Side-chain replacements in a minibinder against an archaeal exosome protein

The binder covered a stretch of beta strands and neighbouring loops on an exosome protein from Candidatus Woesearchaeota, a surface where exposed phenylalanines lay among acidic and basic side chains. All structures and binding effects described here were predicted by computation, and none was measured.

Target sequence: MRDVHSVTIRVFAKPEEDASKILEGLKALIPFDLEEEKVKIEVDRALGFNERVIQVFTVRLKKASHTNAFLKFLKEKLGRKQCELLYAQKESRFDEDEFAFFIRALKPAWIEKRNLVLTDSGNCYHIRLQLAAYPRKKEVAMERVKKLFKFDNSRS

Starting binder, the first lead: MKKKKFKLPEDVFALYPEPNGDGQVKIEFISLSKKEKRLNKLEKKVIIEALKLAGIDEDEDVTISVERVKSKQVTVFNVTITPDDDEE

Predicted starting complex, target first:
């Protein structure tokens, strides 16, 4: 059963940052070997001021096995409290034009401690979930978000 | 009817540069959108947000420039705010 069509994970590395650590953090967000699964890390170079090179690292997950593994891992690292927060914020995180759901994970917390912490900051790993909403209606998309992030109080 | 507060889109990021000591305020805004209409609307919003982040009132004498630079996957809006202090 499929709640998302794809996952896109992006992160920026400013010239003054350690791009190697940021890239290792990107790989650590994905619970399988990217090379073995033939998933590329796309590298783009954007120009800021004074020829500052800002590196953009992107991973795109399209196979159901990859998106399912990522979503399971994501929910485990977020924990119940943060998943409930995402669900509570579902209206503000949903892009109706693209039928996408957005999550930001604080970059320093993940890089230094492997602690996945929600943030509103641009200093983040940006996670875009393309929601599987057929028919393409907001109500259907919100049902997918409910399945992803709403917890019940069942016993373990 | 409730007032809507201006907010940058979820696919737009403000990057805070290191201080450079030249008296200018420089902010890099990165958009993940490829849609030209969305980028055109965004250009006005990044100017407003840059002034807000810099703590600059609208009645202060400043010069604002915006450079849009596209890469393969993103568009950067390089916003420079220069005080109109022409003293040498």
């Amino acid at each position: 059963m499929r709640d998302v069509h794809s996952v896109t994970i992006r992160v920026f590395a400013k010239p003054e940052e350690d791009a190697s650590k940021i890239l290792e953090g990107l790989k650590a967000l994905i619970p399988f070997d990217l090379e073995e699964e033939k998933v590329k890390i796309e590298v783009d170079r954007a120009l800021g001021f004074n020829e500052r090179v800002i590196q953009v690292f992107t991973v795109r997950l399209k196979k159901a096995s990859h998106t399912n593994a990522f979503l399971k891992f994501l929910k485990e690292k977020l924990g119940r409290k943060q998943c409930e927060l995402l669900y509570a914020q579902k209206e503000s995180r949903f892009d109706e034009d693209e039928f996408a759901f957005f999550i930001r994970a604080l970059k320093p917390a993940w890089i230094e401690k492997r602690n996945l912490v929600l943030t509103d900051s641009g200093n983040c790993y940006h996670i875009r979930l393309q929601l599987a909403a057929y028919p393409r209606k907001k109500e259907v998309a919100m049902e997918r978000v409910k399945k992803l992030f709403k917890f019940d109080n069942s016993r373990s | 009817m409730k007032k809507k507060k201006f907010k940058l889109p979820e696919d737009v990021f403000a990057l805070y540069p290191e201080p450079n000591g030249d008296g200018q305020v420089k902010i890099e805004f990165i958009s993940l959108s490829k849609k030209e209409k969305r980028l055109n609307k965004l250009e006005k919003k990044v100017i407003i947000e840059a002034l807000k982040l810099a703590g600059i009132d609208e009645d202060e004498d400043v010069t604002i420039s915006v450079e849009r630079v596209k890469s393969k996957q993103v568009t950067v809006f390089n916003v420079t705010i220069t005080p109109d202090d022409d003293e040498e």

1. The first design changed binder proline 19 to serine, glutamine 24 to glutamate and lysine 26 to arginine, with no appreciable change in predicted binding. Positions 19 and 24 had no steady hold on the target before or after. Arg26 lay against target Phe49 as the lysine had, probably because both offer a long aliphatic stem. The starting binder remained the lead.

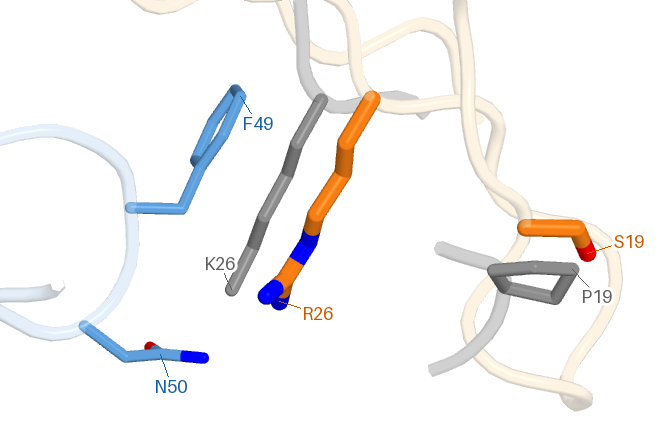
Lysine 26 to arginine and proline 19 to serine near target Phe49 and Asn50, with old side chains gray, new ones orange and target residues blue. The close-ups each come from a single predicted structure, whose polar contacts are dashed; the text follows the consensus of the predictions, so the two can differ.

2. Replacing glutamate 28 with leucine, isoleucine 30 with proline and leucine 32 with methionine gave a large predicted loss. The variant could not be placed reliably on the target, so its contacts were unknown. Binder Glu28 had hydrogen-bonded to the backbone of target Phe49 and paired with Arg52, which leucine cannot do. Proline, lacking a backbone NH, may also have disrupted the binder's second strand.

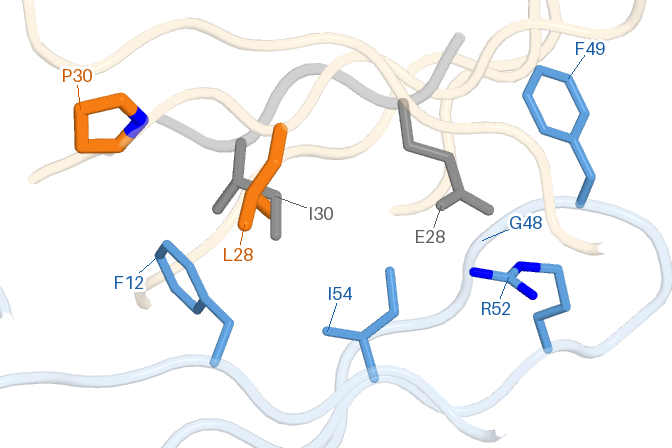
Glutamate 28 to leucine and isoleucine 30 to proline, laid onto the earlier pose beside target Phe12, Phe49, Arg52 and Ile54.

3. With glutamate 10 changed to asparagine, valine 25 to threonine and asparagine 78 to leucine, the design was expected to be a stronger binder. In its loop, binder Asn10 gave up a salt bridge to target Arg104 but added hydrogen bonds to the Ser92 backbone and, through its own backbone, to His126. Leu78 offered a greasier surface to target Gly48 and Phe49, while position 25 stayed out of contact. No replacement could be credited alone, and all three entered the new lead.

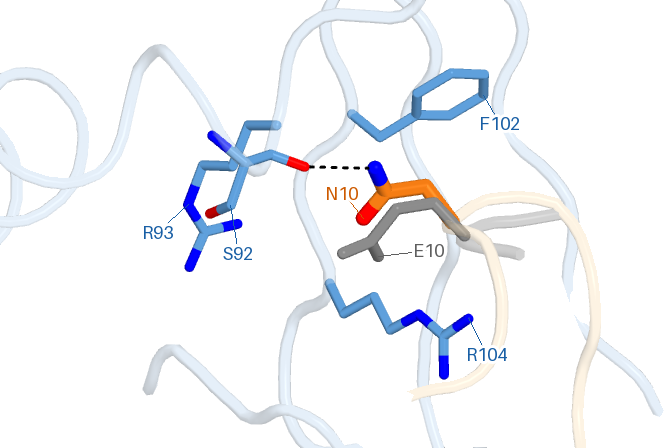
Glutamate 10 to asparagine among target Ser92, Arg93, Phe102 and Arg104.

4. A design taking valine 12 to glutamate, glutamine 73 to threonine and leucine 78 to methionine brought a predicted loss against the current lead. Binder position 12, in the first strand, lost its backbone hydrogen bond to target Arg104, perhaps because glutamate favors strands less than valine. The shorter Thr73 bonded to target Arg10 and Asp44 but no longer reached Glu42 or Arg60. Met78 kept the leucine's contacts.

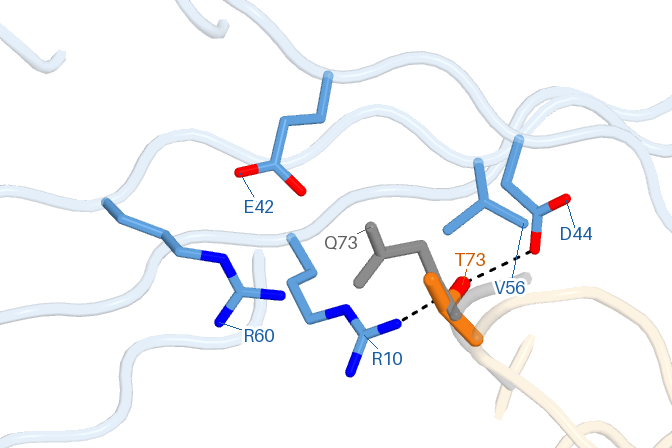
Glutamine 73 to threonine beside target Arg10, Glu42, Asp44 and Arg60.

5. Changing isoleucine 27 to valine, serine 71 to arginine and leucine 78 to tyrosine produced a large predicted loss. Binder Arg71 bonded to the backbone of target Arg45, abandoning the serine's contacts with Asp44 and Ala46, a spot that may suit a small side chain. Tyr78 reached further, to target Leu47, while position 27 still only grazed Phe49.

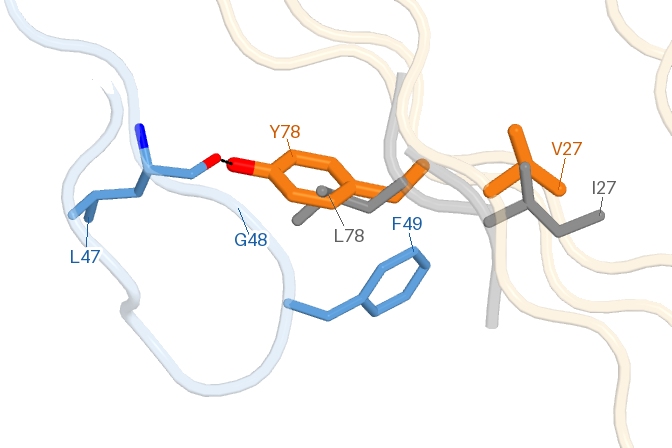
Leucine 78 to tyrosine and isoleucine 27 to valine near target Leu47, Gly48 and Phe49.

6. The next design changed asparagine 10 to aspartate, valine 12 to isoleucine and leucine 78 to phenylalanine, and was expected to be a much weaker binder. Binder Asp10 restored the salt bridge to target Arg104 but, lacking an amide donor, lost the bond to Ser92. Ile12 lost the backbone bond to target Arg104 despite suiting strands, so strand preference alone could not explain this position. Phe78, like tyrosine, extended to target Leu47.

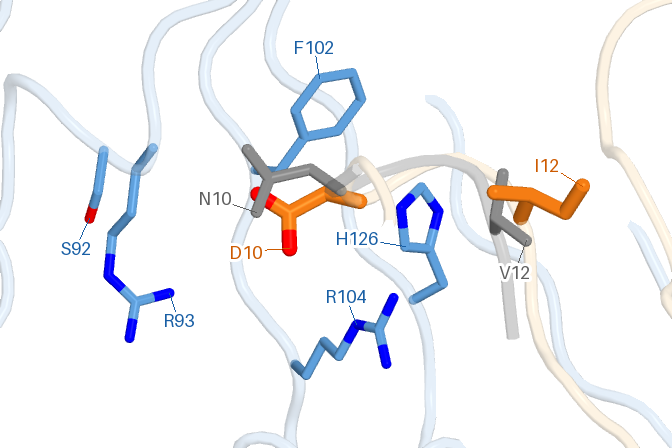
Asparagine 10 to aspartate and valine 12 to isoleucine near target Ser92, Phe102, Arg104 and His126.

7. A predicted loss followed from changing lysine 7 to tyrosine, phenylalanine 13 to lysine and leucine 32 to arginine. Binder Phe13 had nestled among target Phe12, Arg104, Gly122, Cys124 and His126, of which lysine retained only His126. Tyr7 exchanged a salt bridge to target Asp120 for packing around Phe102. Arg32 paired with target Glu98 but approached the like charges of Arg10 and Arg128. The binder shifted, and its Asn10 lost its hydrogen bonds.

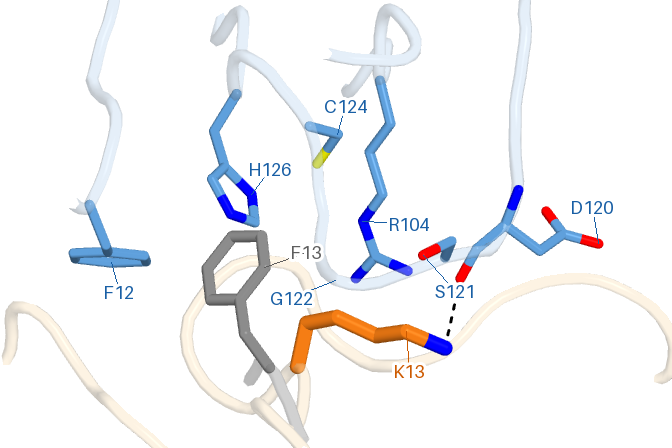
Phenylalanine 13 to lysine among target Phe12, Arg104, Gly122, Cys124 and His126.

8. Changing phenylalanine 13 to arginine, alanine 14 to glycine and glutamate 18 to asparagine made for a weaker predicted binder. Binder Arg13 only brushed target Phe12 and Gly122, again suggesting that a flexible cation substituted poorly for the ring. Gly14 made no lasting contact, Asn18 forfeited salt bridges to target Lys14 and Arg52, and the binder moved.

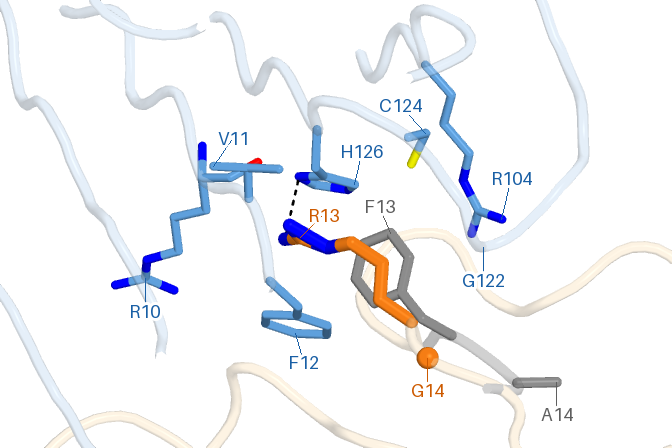
Phenylalanine 13 to arginine and alanine 14 to glycine near target Phe12, Gly122 and His126.

9. Replacing lysine 7 with arginine, isoleucine 30 with leucine and valine 79 with leucine left predicted binding about level. Binder Arg7 kept the salt bridge to target Asp120 and bonded to Ser92, possibly offset by repulsion from Arg93. Leu30 rested on target Ile54 instead of Phe12, and position 79 stayed peripheral. The current lead was retained.

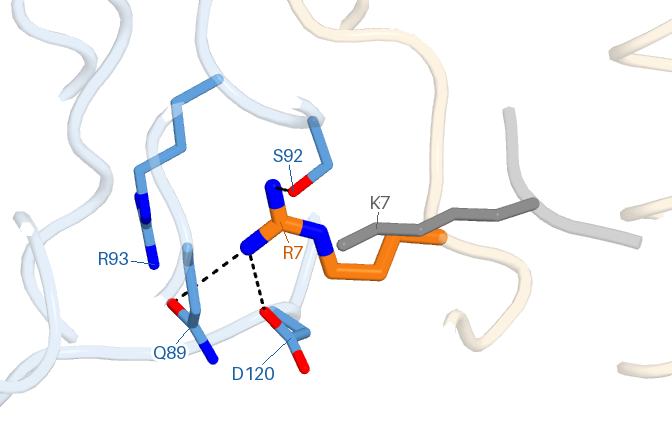
Lysine 7 to arginine near target Ser92, Arg93 and Asp120.

10. The design with proline 9 changed to valine, isoleucine 30 to valine and valine 74 to alanine showed a predicted loss. Binder Val9 made a backbone bond to target Arg104 and Val30 touched Phe12 and Ile54, but Ala74 seemed too short to pack against Val56. The binder slid, losing the bonds from its Asn10 to target Ser92 and from its Val12 to target Arg104.

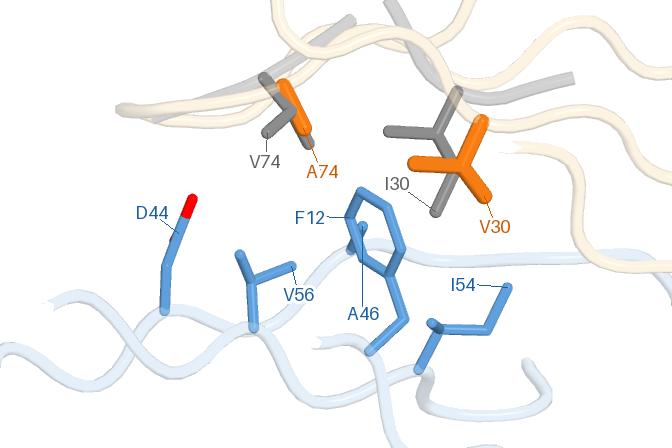
Isoleucine 30 to valine and valine 74 to alanine near target Phe12, Ile54 and Val56.

11. Changing leucine 15 to threonine, lysine 26 to leucine and glutamine 73 to leucine yielded a predicted gain. Binder Thr15, a good strand former, touched target Phe12 as well as Lys14, and Leu26 set an uncharged surface against Phe49. Leu73 shed the glutamine's side-chain hydrogen bonds but packed against target Glu42 and Asp44, keeping its backbone bond to Asp44. Packing may have outweighed exposed polar bonds, though no replacement was tested alone. This design became the current lead.

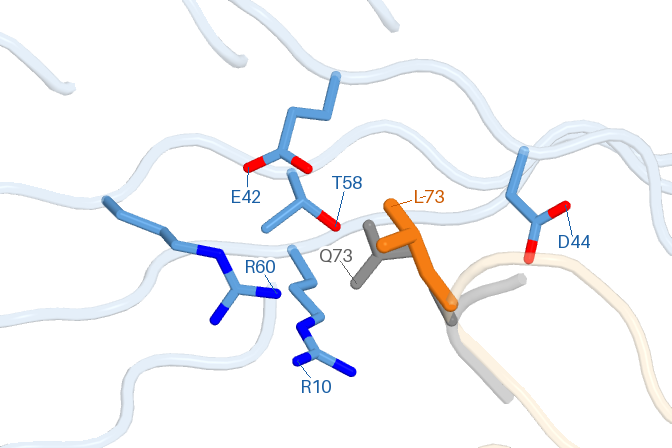
Glutamine 73 to leucine beside target Arg10, Glu42, Asp44 and Arg60.

12. With aspartate 11 changed to glutamate, isoleucine 30 to leucine and serine 65 to glutamate, the predicted loss was large. Binder Asp11 had rested on target Phe102, whereas the longer Glu11 approached Asp95 and Glu98, which probably repelled it. Leu30 left target Phe12, as it had without evident cost in design 9, and position 65 stayed clear of the target. Binder Ala14 also lost its backbone bond to target Gly122.

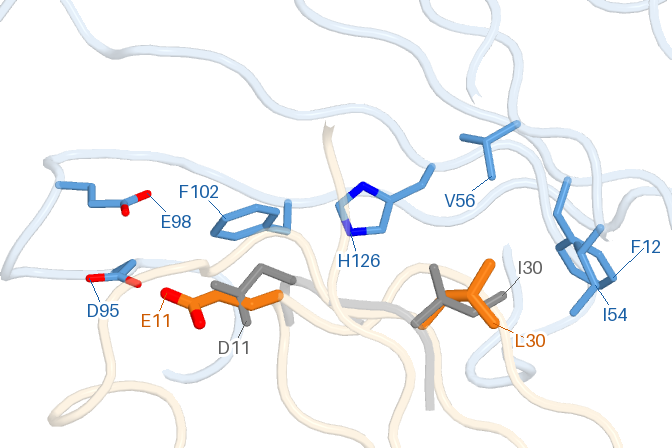
Aspartate 11 to glutamate and isoleucine 30 to leucine near target Phe12, Ile54, Asp95, Glu98 and Phe102.

13. Replacing phenylalanine 13 with tyrosine, alanine 14 with arginine and serine 71 with histidine gave a far weaker predicted binder. In a shifted pose, binder Tyr13 had left the phenylalanine's site, perhaps for lack of room for its hydroxyl. Arg14 lost the backbone bond to target Gly122 and sat near the like-charged Arg52. His71 bonded to target Leu47 instead of Asp44.

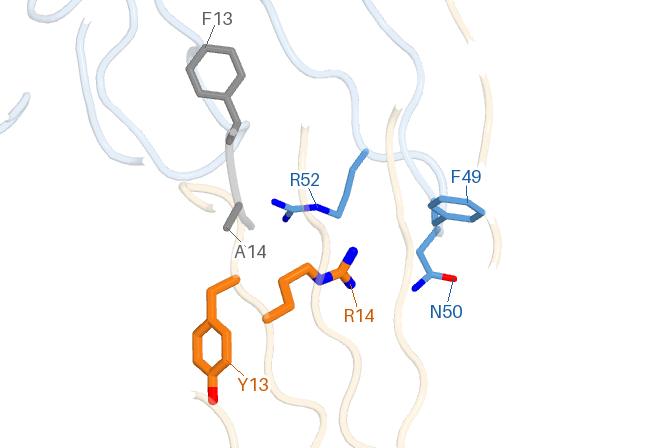
Phenylalanine 13 to tyrosine and alanine 14 to arginine near target Phe49, Asn50 and Arg52, with the old binder laid onto the new pose.

14. Another design changed aspartate 11 to glutamate, isoleucine 27 to valine and proline 83 to arginine, for a large predicted loss. Binder Glu11 again left target Phe102 and approached Asp95, and the backbone bond to target Gly122 again disappeared. Positions 27 and 83 made little or no contact, leaving glutamate the likeliest cause, although effects on folding remained possible.

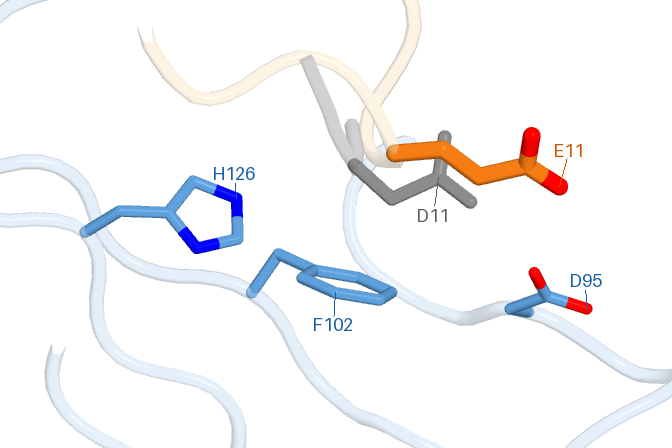
Aspartate 11 to glutamate near target Asp95, Phe102 and His126.

15. Changing aspartate 11 to threonine, threonine 15 to methionine and leucine 32 to glutamine was expected to make a much weaker binder. Binder Thr11 stayed on target Phe102, Met15 added Ile54, and Gln32 traded a backbone bond and some packing for side-chain bonds to Arg10 and His126. These contacts hardly explained the size of the loss, though binder Lys35 and Arg38 also lost salt bridges to target Glu98.

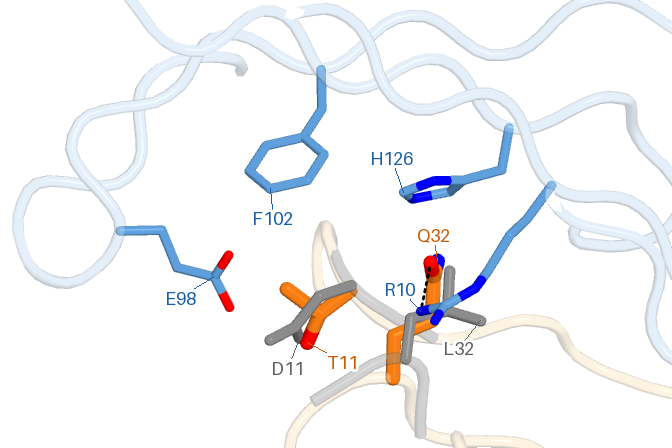
Leucine 32 to glutamine and aspartate 11 to threonine near target Arg10, Glu98, Phe102 and His126.

Design 11, which also carried the replacements from design 3, was the best overall. It had a confidently modelled interface and was expected to be a much stronger binder than the starting sequence.

Final binder: MKKKKFKLPNDVFATYPEPNGDGQTLIEFISLSKKEKRLNKLEKKVIIEALKLAGIDEDEDVTISVERVKSKLVTVFLVTITPDDDEE

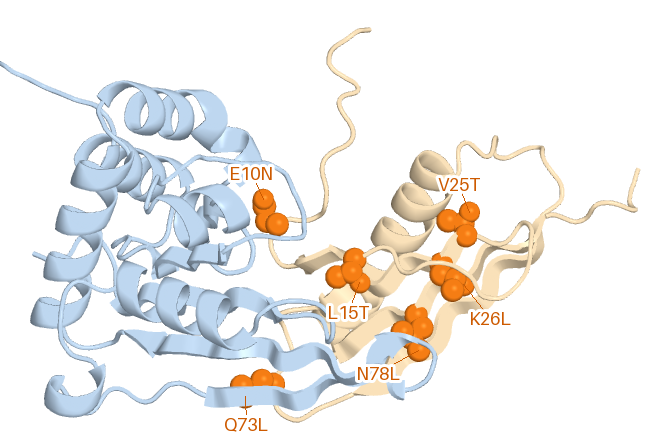
The final complex, with the target pale blue, the binder pale orange and side chains that differ from the start as orange spheres.

Replacements always came in groups, so lessons about single positions are inferences. The predictions favored keeping binder residues 9 to 15 closely fitted to the target: a neutral amide at 10 for target Ser92, a short aspartate at 11 on Phe102, valine at 12 with its backbone bonded to Arg104, and phenylalanine at 13 against Phe12, Cys124 and His126. Alanine at 14 and threonine at 15 completed this stretch.

Around target Phe49, they favored leucines at binder positions 26 and 78, with Glu28 bonding to the target backbone. Near target Asp44, they favored serine at 71, leucine at 73 and valine at 74. Aliphatic side chains suited binder positions 30 and 32, while binder Lys35, Arg38 and Lys41 complemented the target's acidic Asp95, Asp97 and Glu98.

The predictions argued against glutamate at binder position 11, charged residues or tyrosine at 13, proline within the second strand, bulky side chains at 71 and aromatic rings at 78.